The starting design was an antibody Fv set against phosphoribosyl-AMP cyclohydrolase from Verminephrobacter eiseniae. All structures and binding outcomes described here were computed, and none was measured.

Target sequence: MDWLDDVKWDAQGLVPVIAQEQGTGDVLMLAWMNREALRQTAALGRAVYFSRSRGKLWFKGEDSGHAQTVHEIRLDCDRDVLLLRVTQQGHQPGIACHTGRHSCFFSRLGDGAWQAVDAVLKDPRAIYG

Starting design: VH: QVQLQESGPGLVKPSETLSLTCTVSGFTDSFMFFHWVRQAPGKGLEWLGVIDDDGSTEYNTPFTSRLTISVDTSKNQFSLKLSSVTAADTAVYYCARNSFPPIDHWGQGTLVTVSS VL: EIVLTQSPDFQSVTPKEKVTITCRASQSIFMFLHWYQQKPDQSPKLLIKHVSELQSGIPSRFSGSGSGTDFTLTINSLEAEDAATYYCQQQNQFPLTFGQGTKLEIK

Folding the sequences together gives this model.
Amino acid sequence: MDWLDDVKWDAQGLVPVIAQEQGTGDVLMLAWMNREALRQTAALGRAVYFSRSRGKLWFKGEDSGHAQTVHEIRLDCDRDVLLLRVTQQGHQPGIACHTGRHSCFFSRLGDGAWQAVDAVLKDPRAIYG
Amino acid sequence: QVQLQESGPGLVKPSETLSLTCTVSGFTDSFMFFHWVRQAPGKGLEWLGVIDDDGSTEYNTPFTSRLTISVDTSKNQFSLKLSSVTAADTAVYYCARNSFPPIDHWGQGTLVTVSS
Amino acid sequence: EIVLTQSPDFQSVTPKEKVTITCRASQSIFMFLHWYQQKPDQSPKLLIKHVSELQSGIPSRFSGSGSGTDFTLTINSLEAEDAATYYCQQQNQFPLTFGQGTKLEIK
């Protein structure tokens, strides 16, 4: 039985994936994997996601240099969510978000609105420009 | 303690198939990557390919038409077949493994000579 | 395919010297670079993973640095037992590739 078959892939052949920073426990981002993305992630020890908007594999950091070293892959109790323990490369402290922030979860609900509460650590134009 | 041991013929005639087996012992982890790496006399290391314990493979580009790596989990063995060999395939062949990268255990290597 | 080019190919070294070996990748491999040591007639041995993470049991005189395309293995205060061939290896993408090797010999 293929260990990839133990994952409960959704109707599009995808599974959501949480990237969590090794050591701090910070949740950096949510992304998606198809079967090949997960296979490559395990085999290379680097995060490979599936880009739903591009319809192809996304080797995290391939454009920015902000790649992710994978130390551990976990499957949740319902087998429909993955957790990666990662080291975020490219900057110190790590920048996982295309906005130049540490985490993609930078908006906080308060006062009836979503408010950005985390700093931009590096101008995205300097990362992607 | 993980141990890997290569076995197979040390001499293979040109145009024939080189066939090696690696026996793995000393652990029971079910999630593993098994590699073949070779080293021609006096030369550097050349990665040939990898197989996981589910049989999924990646091969180095020059070998995709000649190389087959397979696994027999019931025997704790994985194997290499390289067809249509020439003198250029003379090398020490290593089997190697990792759970997560990189390769962290190597066999002792076995010399295979391709000669008429 | 990612080509790794090491420098120098060969170096004759004196004990207690600091030794530097470089590895250059043909394209960025970020931090997915590992170092192996191979003593004569022995199998390779993992020294350093992910550029700078020293493998358990490896002496602290070994260190690694770099990112992107340029990487360095450093041996501080070389010992006679460090005479070996050293290989860098990338795990950024398949196929996996090794550098051509750097041989260190004792003067």
């Amino acid at each position: 039985m293929d260990w990839l078959d133990d994952v409960k892939w959704d109707a599009q052949g995808l599974v959501p994936v949480i990237a969590q920073e090794q050591g701090t426990g910070d949740v950096l981002m949510l992304a998606w994997m198809n079967r090949e993305a997960l296979r490559q992630t395990a085999a290379l020890g680097r995060a490979v996601y599936f880009s739903r908007s591009r319809g192809k594999l996304w080797f995290k950091g391939e454009d920015s240099g902000h790649a992710q070293t994978v130390h551990e892959i976990r499957l949740d109790c319902d087998r429909d969510v993955l957790l990666l323990r990662v080291t975020q490369q490219g900057h110190q402290p790590g920048i996982a978000c295309h906005t130049g922030r540490h985490s993609c979860f930078f908006s906080r609900l308060g006062d009836g609105a979503w408010q950005a509460v985390d700093a931009v650590l590096k101008d995205p134009r300097a990362i992607y420009g | 303690q993980v141990q890997l041991q290569e076995s197979g013929p040390g001499l293979v005639k040109p145009s024939e198939t080189l066939s090696l087996t690696c026996t793995v012992s000393g652990f029971t982890d079910s999630f593993m990557f098994f590699h073949w790496v070779r080293q021609a006399p006096g030369k550097g290391l050349e990665w040939l390919g990898v197989i996981d314990d589910d049989g999924s493979t990646e091969y180095n580009t020059p070998f995709t038409s000649r190389l087959t790596i397979s696994v027999d989990t019931s025997k704790n063995q994985f194997s290499l077949k390289l067809s249509s060999v020439t003198a250029a395939d003379t090398a020490v062949y290593y089997c190697a493994r990792n759970s997560f990268p990189p390769i962290d255990h190597w066999g002792q290597g076995t010399l295979v000579t391709v000669s008429s | 395919e990612i080509v790794l080019t090491q420098s120098p190919d060969f170096q004759s070294v004196t004990p207690k010297e600091k030794v530097t070996i470089t590895c250059r990748a043909s394209q960025s491999i970020f931090m997915f670079l590992h170092w192996y040591q191979q003593k004569p007639d022995q199998s390779p041995k993992l020294l350093i993973k992910h550029v700078s993470e020293l493998q358990s049991g490896i002496p602290s005189r070994f260190s690694g640095s770099g990112s992107g395309t340029d990487f360095t293995l450093t041996i501080n205060s070389l010992e006679a037992e460090d005479a070996a061939t050293y290989y860098c290896q990338q795990q950024n993408q398949f196929p996996l590739t090794f550098g051509q090797g750097t041989k260190l010999e004792i003067k």

Residues were numbered sequentially along each chain, not by an antibody scheme. Heavy-chain F33 and P101 and light-chain Q91 and F94 gathered around the end of a target helix, at A42 to L44. Heavy-chain F100 lay against a target strand at V70, H71 and I73, while light-chain F30 and F32 covered the area around target R46 and A67. Each trial altered the template, meaning the best design so far.

Trial 1 combined P to Q at heavy-chain position 101 with F to Y at light-chain position 30. The proline had touched target A43, L44 and G45, and the phenylalanine R46, G65 and A67. Introduced into this binder, the pair was predicted to be neutral and was not kept. Q101 found no steady partner, while Y30 left R46 and hydrogen-bonded to the target's G61 backbone. Gains and losses may have cancelled.

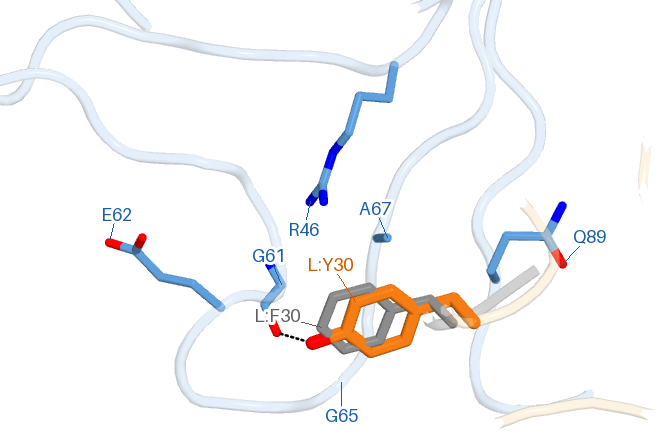
F to Y at light-chain position 30, with the old side chain gray, the new one orange, and target residues including R46, G61 and G65 blue. Here and below, any dashes link polar atoms that lie close in one sampled model; some don't hold up in repeat predictions, and the text doesn't count them.

Trial 2 changed P to Y at heavy-chain position 101, beside target A43 to G45. Modelled in the complex, the variant seemed no different as a binder, so the template stayed. The tyrosine only grazed target H71, suggesting that the proline's contacts were dispensable.

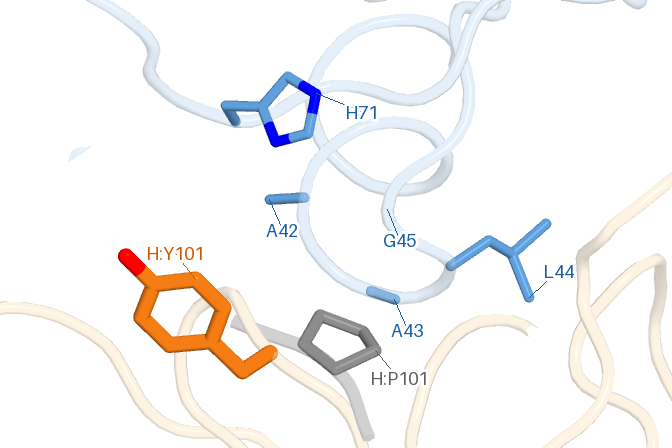
P to Y at heavy-chain position 101, with target A43, L44, G45 and H71.

Trial 3 paired S to D at heavy-chain position 56 with Q to W at light-chain position 93. The old residues had brushed target R39 and L44, respectively. With both included, the binder was expected to track the template closely, and neither was retained. D56 leaned on R39 without a salt bridge, and W93 still scarcely reached L44, so the added charge and bulk apparently went unused.

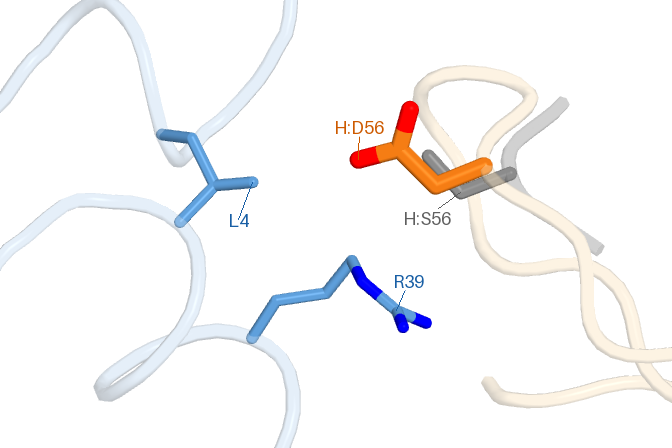
S to D at heavy-chain position 56, with target L4 and R39.

Trial 4 changed F to W at heavy-chain position 31, which touched target W3, and F to Y at light-chain position 30, which touched R46, G65 and A67. These substitutions left predicted binding about the same and were set aside. W31 additionally reached target A42, and Y30 again bonded to the G61 backbone. The extra contacts brought no evident benefit.

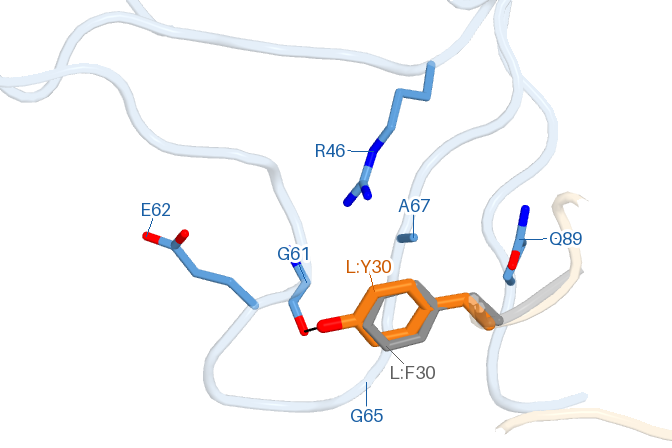
F to Y at light-chain position 30, with target R46, G61, G65 and A67.

Trial 5 changed P to G at heavy-chain position 101, removing the ring that met target A43 to G45. In this binder the substitution was computed to be neutral, and the template stood. Glycine hardly touched G45, while target R39 traded its salt bridge with heavy-chain E58 for bridges with heavy-chain D52 and D54. Again the proline seemed replaceable.

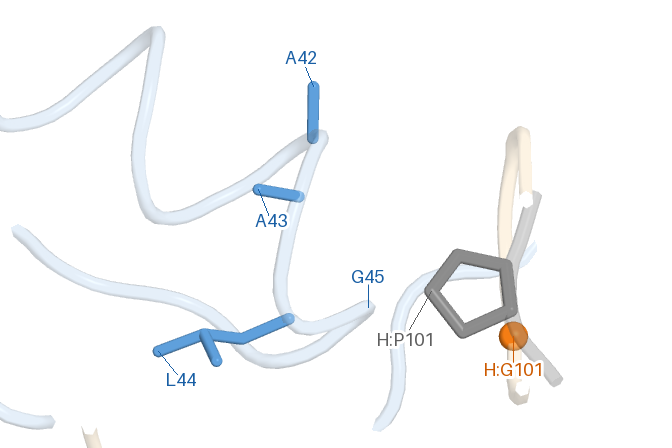
P to G at heavy-chain position 101, with target A42 to G45.

Trial 6 changed Q to Y at light-chain position 93, where glutamine had skimmed target L44. The modelled variant appeared to bind much as before and was not adopted. Tyrosine reached target F59, but neighbouring light-chain contacts with R46 and Q68 were lost, possibly offsetting that gain.

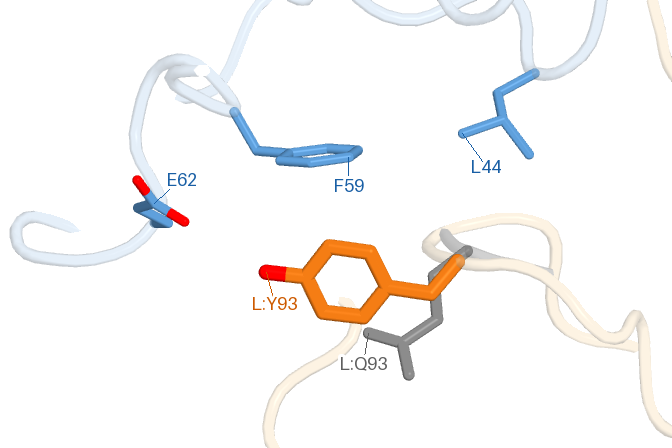
Q to Y at light-chain position 93, with target L44, F59 and E62.

Trial 7 joined P to F at heavy-chain position 101 with F to Q at light-chain position 30. The former site had touched target A43 to G45, the latter R46, G65 and A67. Carrying both, the binder was expected to match the template, which remained in place. F101 grazed target V70, and Q30 kept only G65. New contacts elsewhere, including a hydrogen bond from heavy-chain N98 to the target's A43 backbone, may have compensated.

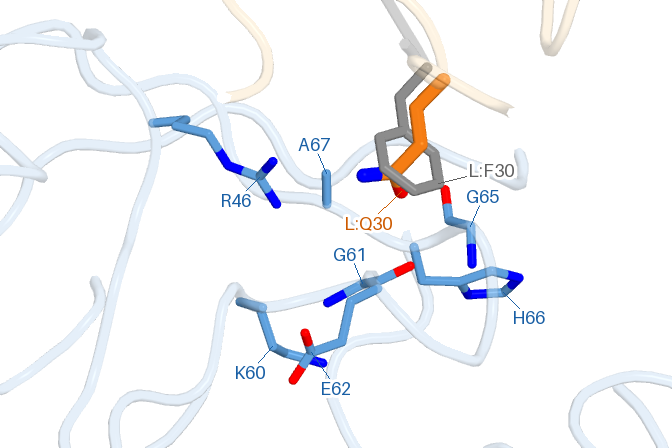
F to Q at light-chain position 30, with target R46, G65 and A67.

Trial 8 changed E to Q at heavy-chain position 58. The glutamate had formed a salt bridge with target R39 while lying near the like-charged E36. The substitution rendered the binder neither more nor less potent in the prediction and was dropped. Q58 only brushed target R39 and Q40. Removing the charge probably removed an attraction and a repulsion together.

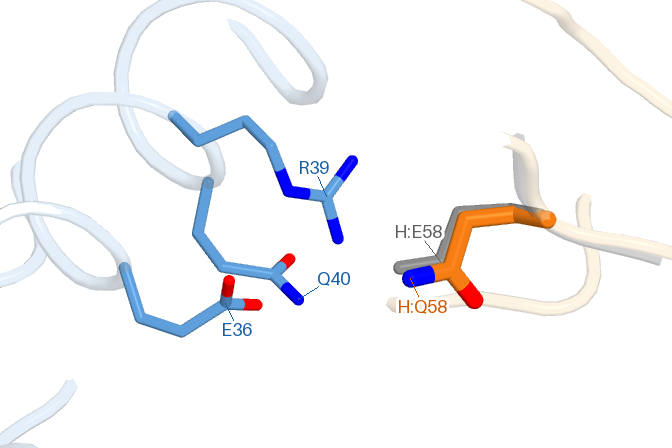
E to Q at heavy-chain position 58, with target E36, R39 and Q40.

Trial 9 changed E to H at heavy-chain position 58, the same site by target R39 and E36. This too was a neutral change for predicted binding and was not kept. Histidine made slight contact with target Q40, while heavy-chain D52, D54 and S56 engaged R39. The arginine apparently had alternative partners.

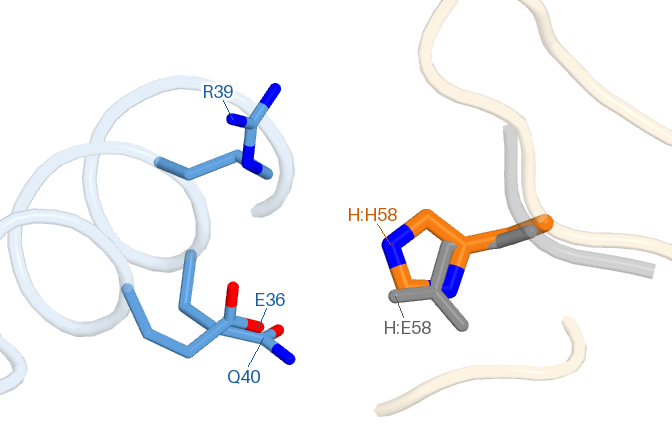
E to H at heavy-chain position 58, with target E36, R39 and Q40.

Trial 10 made two heavy-chain substitutions, F to L at position 100 and P to G at position 101. The phenylalanine had rested on target V70, H71 and I73, and the proline on A43 to G45. Modelled with the target, the variant seemed a stronger binder and became the template. L100 nestled against target A42 and I73 and formed a backbone-to-backbone hydrogen bond with G45. G101 had no steady contact, and heavy-chain N98 bonded to the A43 backbone. Smaller residues plausibly let the loop settle against the helix end, where backbone groups often lack partners. Glycine alone had been neutral, so leucine seemed to be needed, though it was never tested without glycine.

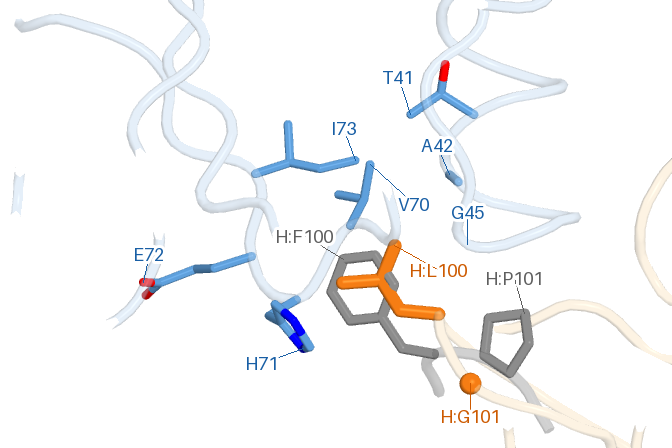
F to L at heavy-chain position 100 and P to G at 101, with target A42, G45, V70 and I73.

Trial 11 changed Q to V at light-chain position 93, still in faint contact with target L44. With valine included, the binder was predicted to outbind the template, and replaced it. V93 met target F59, heavy-chain L100 added V70 and H71, and light-chain F32 regained Q68, although light-chain N92 lost its backbone hydrogen bond to R46. Tyrosine had also reached F59 without benefit, on the earlier template, so that contact alone was an insufficient explanation. A compact hydrophobic group may have fitted with less disturbance.

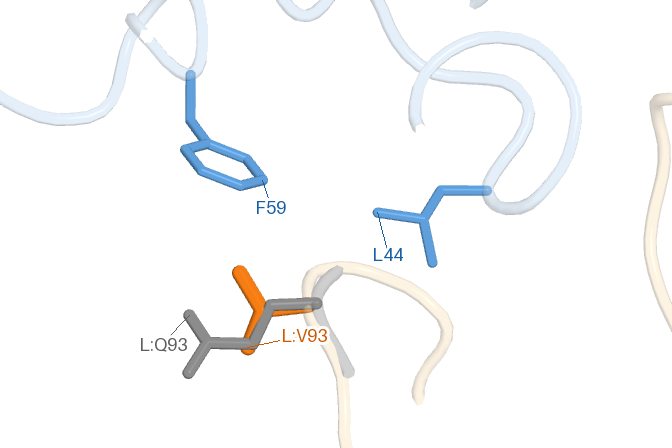
Q to V at light-chain position 93, with target L44 and F59.

Trial 12 changed F to G at light-chain position 30, whose ring now covered target G61, E62, G65 and A67. The substitution rendered the binder less potent in the prediction and was rejected. Glycine merely grazed target Q89, and light-chain F32 lost Q68. Since tyrosine and glutamine had been tolerated in paired substitutions, the site probably needed a side chain able to reach the target loop, not necessarily a ring.

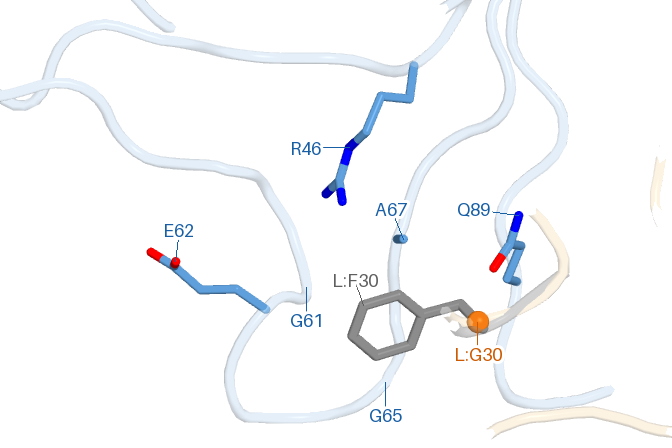
F to G at light-chain position 30, with target G61, E62, G65 and A67.

Trial 13 made two light-chain substitutions, M to K at position 31 and N to S at position 92. The old residues had hydrogen-bonded to target Q89 and R46, respectively. Introduced together, the changes were computed to be neutral, and the template stayed. K31 preserved the packing and backbone hydrogen bond with Q89, and S92 still bonded to R46, now through backbone as well. Both apparently filled the old roles.

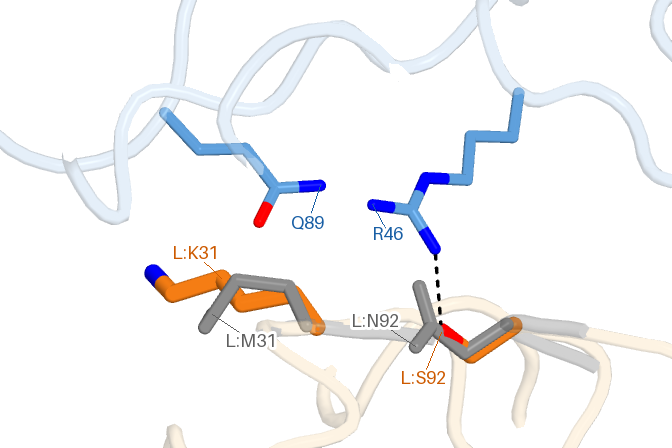
N to S at light-chain position 92 and M to K at 31, with target R46 and Q89.

Trial 14 combined D to G at heavy-chain position 54 with M to K at light-chain position 31. The aspartate had bridged to target R35 but pressed against the like-charged D2, and the methionine had touched Q89. The modelled variant seemed a slightly stronger binder and became the template. G54 scarcely met D2, while K31 maintained the Q89 contacts. Relief of repulsion may have outweighed the lost salt bridge, but neither substitution was tested alone.

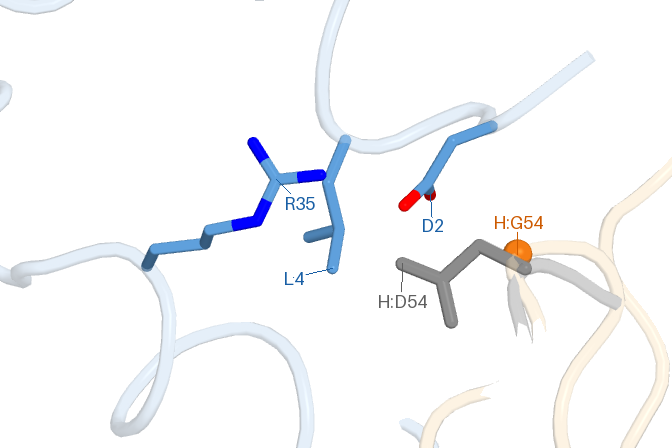
D to G at heavy-chain position 54, with target D2, L4 and R35.

Trial 15 changed N to R at light-chain position 92, a hydrogen-bond partner of target R46. As long as it carried arginine, the binder was expected to underperform the template, so asparagine stayed. R92 formed a salt bridge with target E62 and a backbone hydrogen bond to R46, but placed positive charge beside R46, and light-chain V93 lost F59. Repulsion and bulk were likely causes, consistent with the earlier tolerance of small, neutral serine.

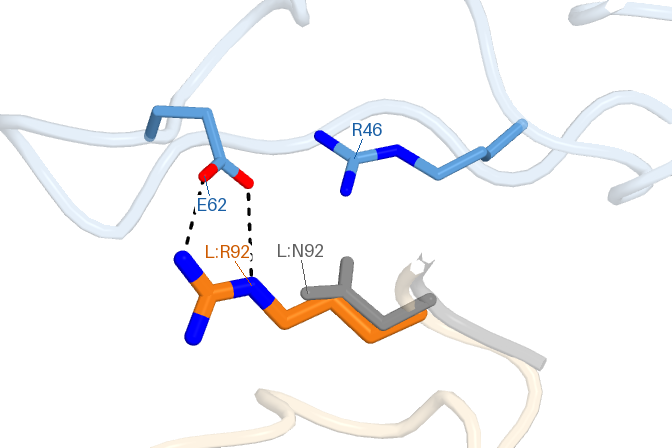
N to R at light-chain position 92, with target R46 and E62.

Trial 16 paired F to Y at heavy-chain position 33 with Q to V at light-chain position 91. The phenylalanine had covered target A42 and A43, while the glutamine had touched L44 and bonded to the A43 backbone. The pair weakened predicted binding and was discarded. Y33 kept its packing and added a hydrogen bond to the target's R39 backbone, but V91 could not replace glutamine's bond, and heavy-chain L100 lost its bond to G45. A looser hold on the helix end was plausible, although neither substitution could be blamed alone.

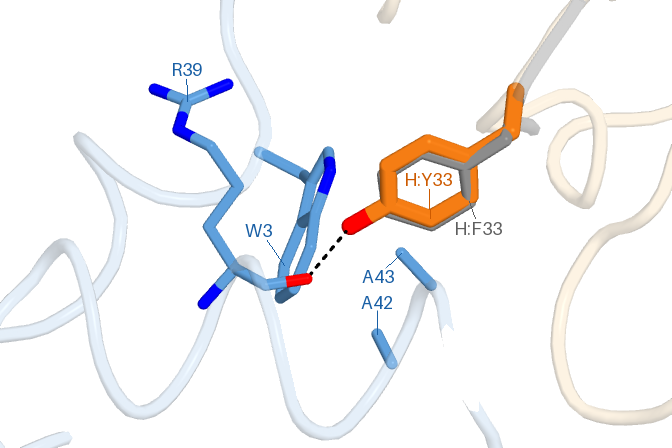
F to Y at heavy-chain position 33, with target W3, R39, A42 and A43.

Trial 17 changed F to Y at light-chain position 94, which lay against target Q40, A43 and L44. Introduced into this binder, it was a predicted setback and was not kept. Tyrosine retained only L44, and the bond between heavy-chain L100 and target G45 again disappeared. The added hydroxyl may have fitted poorly against the helix and shifted the interface.

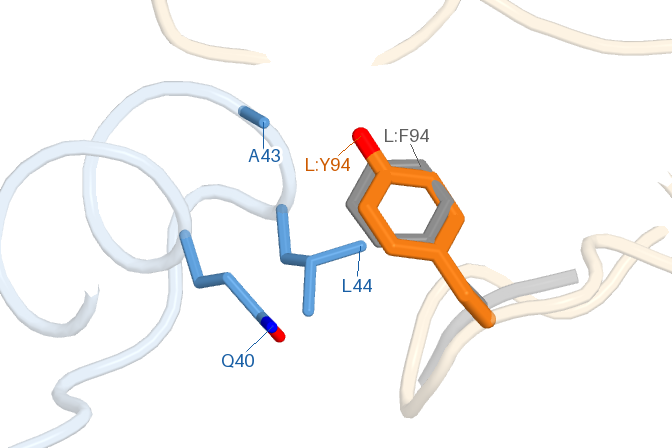
F to Y at light-chain position 94, with target Q40, A43 and L44.

The best design came from trial 14 and was predicted to bind far better than the start, with a confidently modelled interface. It carried heavy-chain G54, L100 and G101 and light-chain K31 and V93.

Final design: VH: QVQLQESGPGLVKPSETLSLTCTVSGFTDSFMFFHWVRQAPGKGLEWLGVIDDGGSTEYNTPFTSRLTISVDTSKNQFSLKLSSVTAADTAVYYCARNSLGPIDHWGQGTLVTVSS VL: EIVLTQSPDFQSVTPKEKVTITCRASQSIFKFLHWYQQKPDQSPKLLIKHVSELQSGIPSRFSGSGSGTDFTLTINSLEAEDAATYYCQQQNVFPLTFGQGTKLEIK

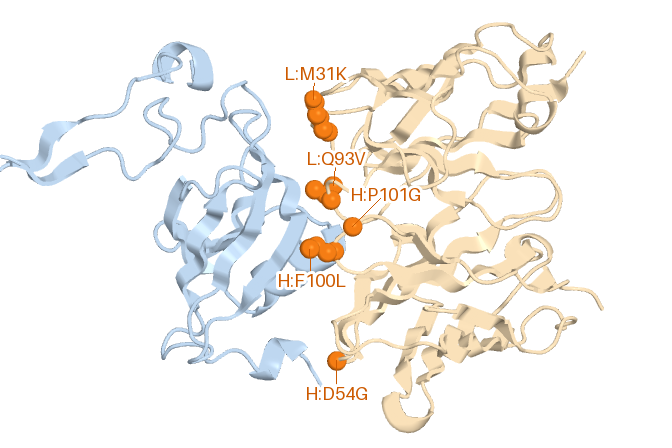
The whole final complex, with the target pale blue, the binder pale orange and side chains that differ from the start as orange spheres.

Overall, the predictions favored a close hold on the target's A42 to G45, combining hydrophobic packing with hydrogen bonds to its backbone. Heavy-chain F33 and light-chain F94 supplied rings, heavy-chain N98 and light-chain Q91 supplied amides, and leucine at heavy-chain 100, beside glycine at 101, linked this patch to the neighbouring strand. On the light chain, the favored design had compact V93 against target F59, a substantial side chain at 30 over the G65 loop, aromatic F32 across R46 and A67 to T69, and a small, neutral polar residue at 92 for R46. Light-chain 31 and heavy-chain 58 appeared tolerant, and there was tentative support for keeping acidic groups away from target D2. The predictions disfavored glycine at light-chain 30, arginine at 92 and tyrosine at 94, as well as valine at light-chain 91 combined with tyrosine at heavy-chain 33.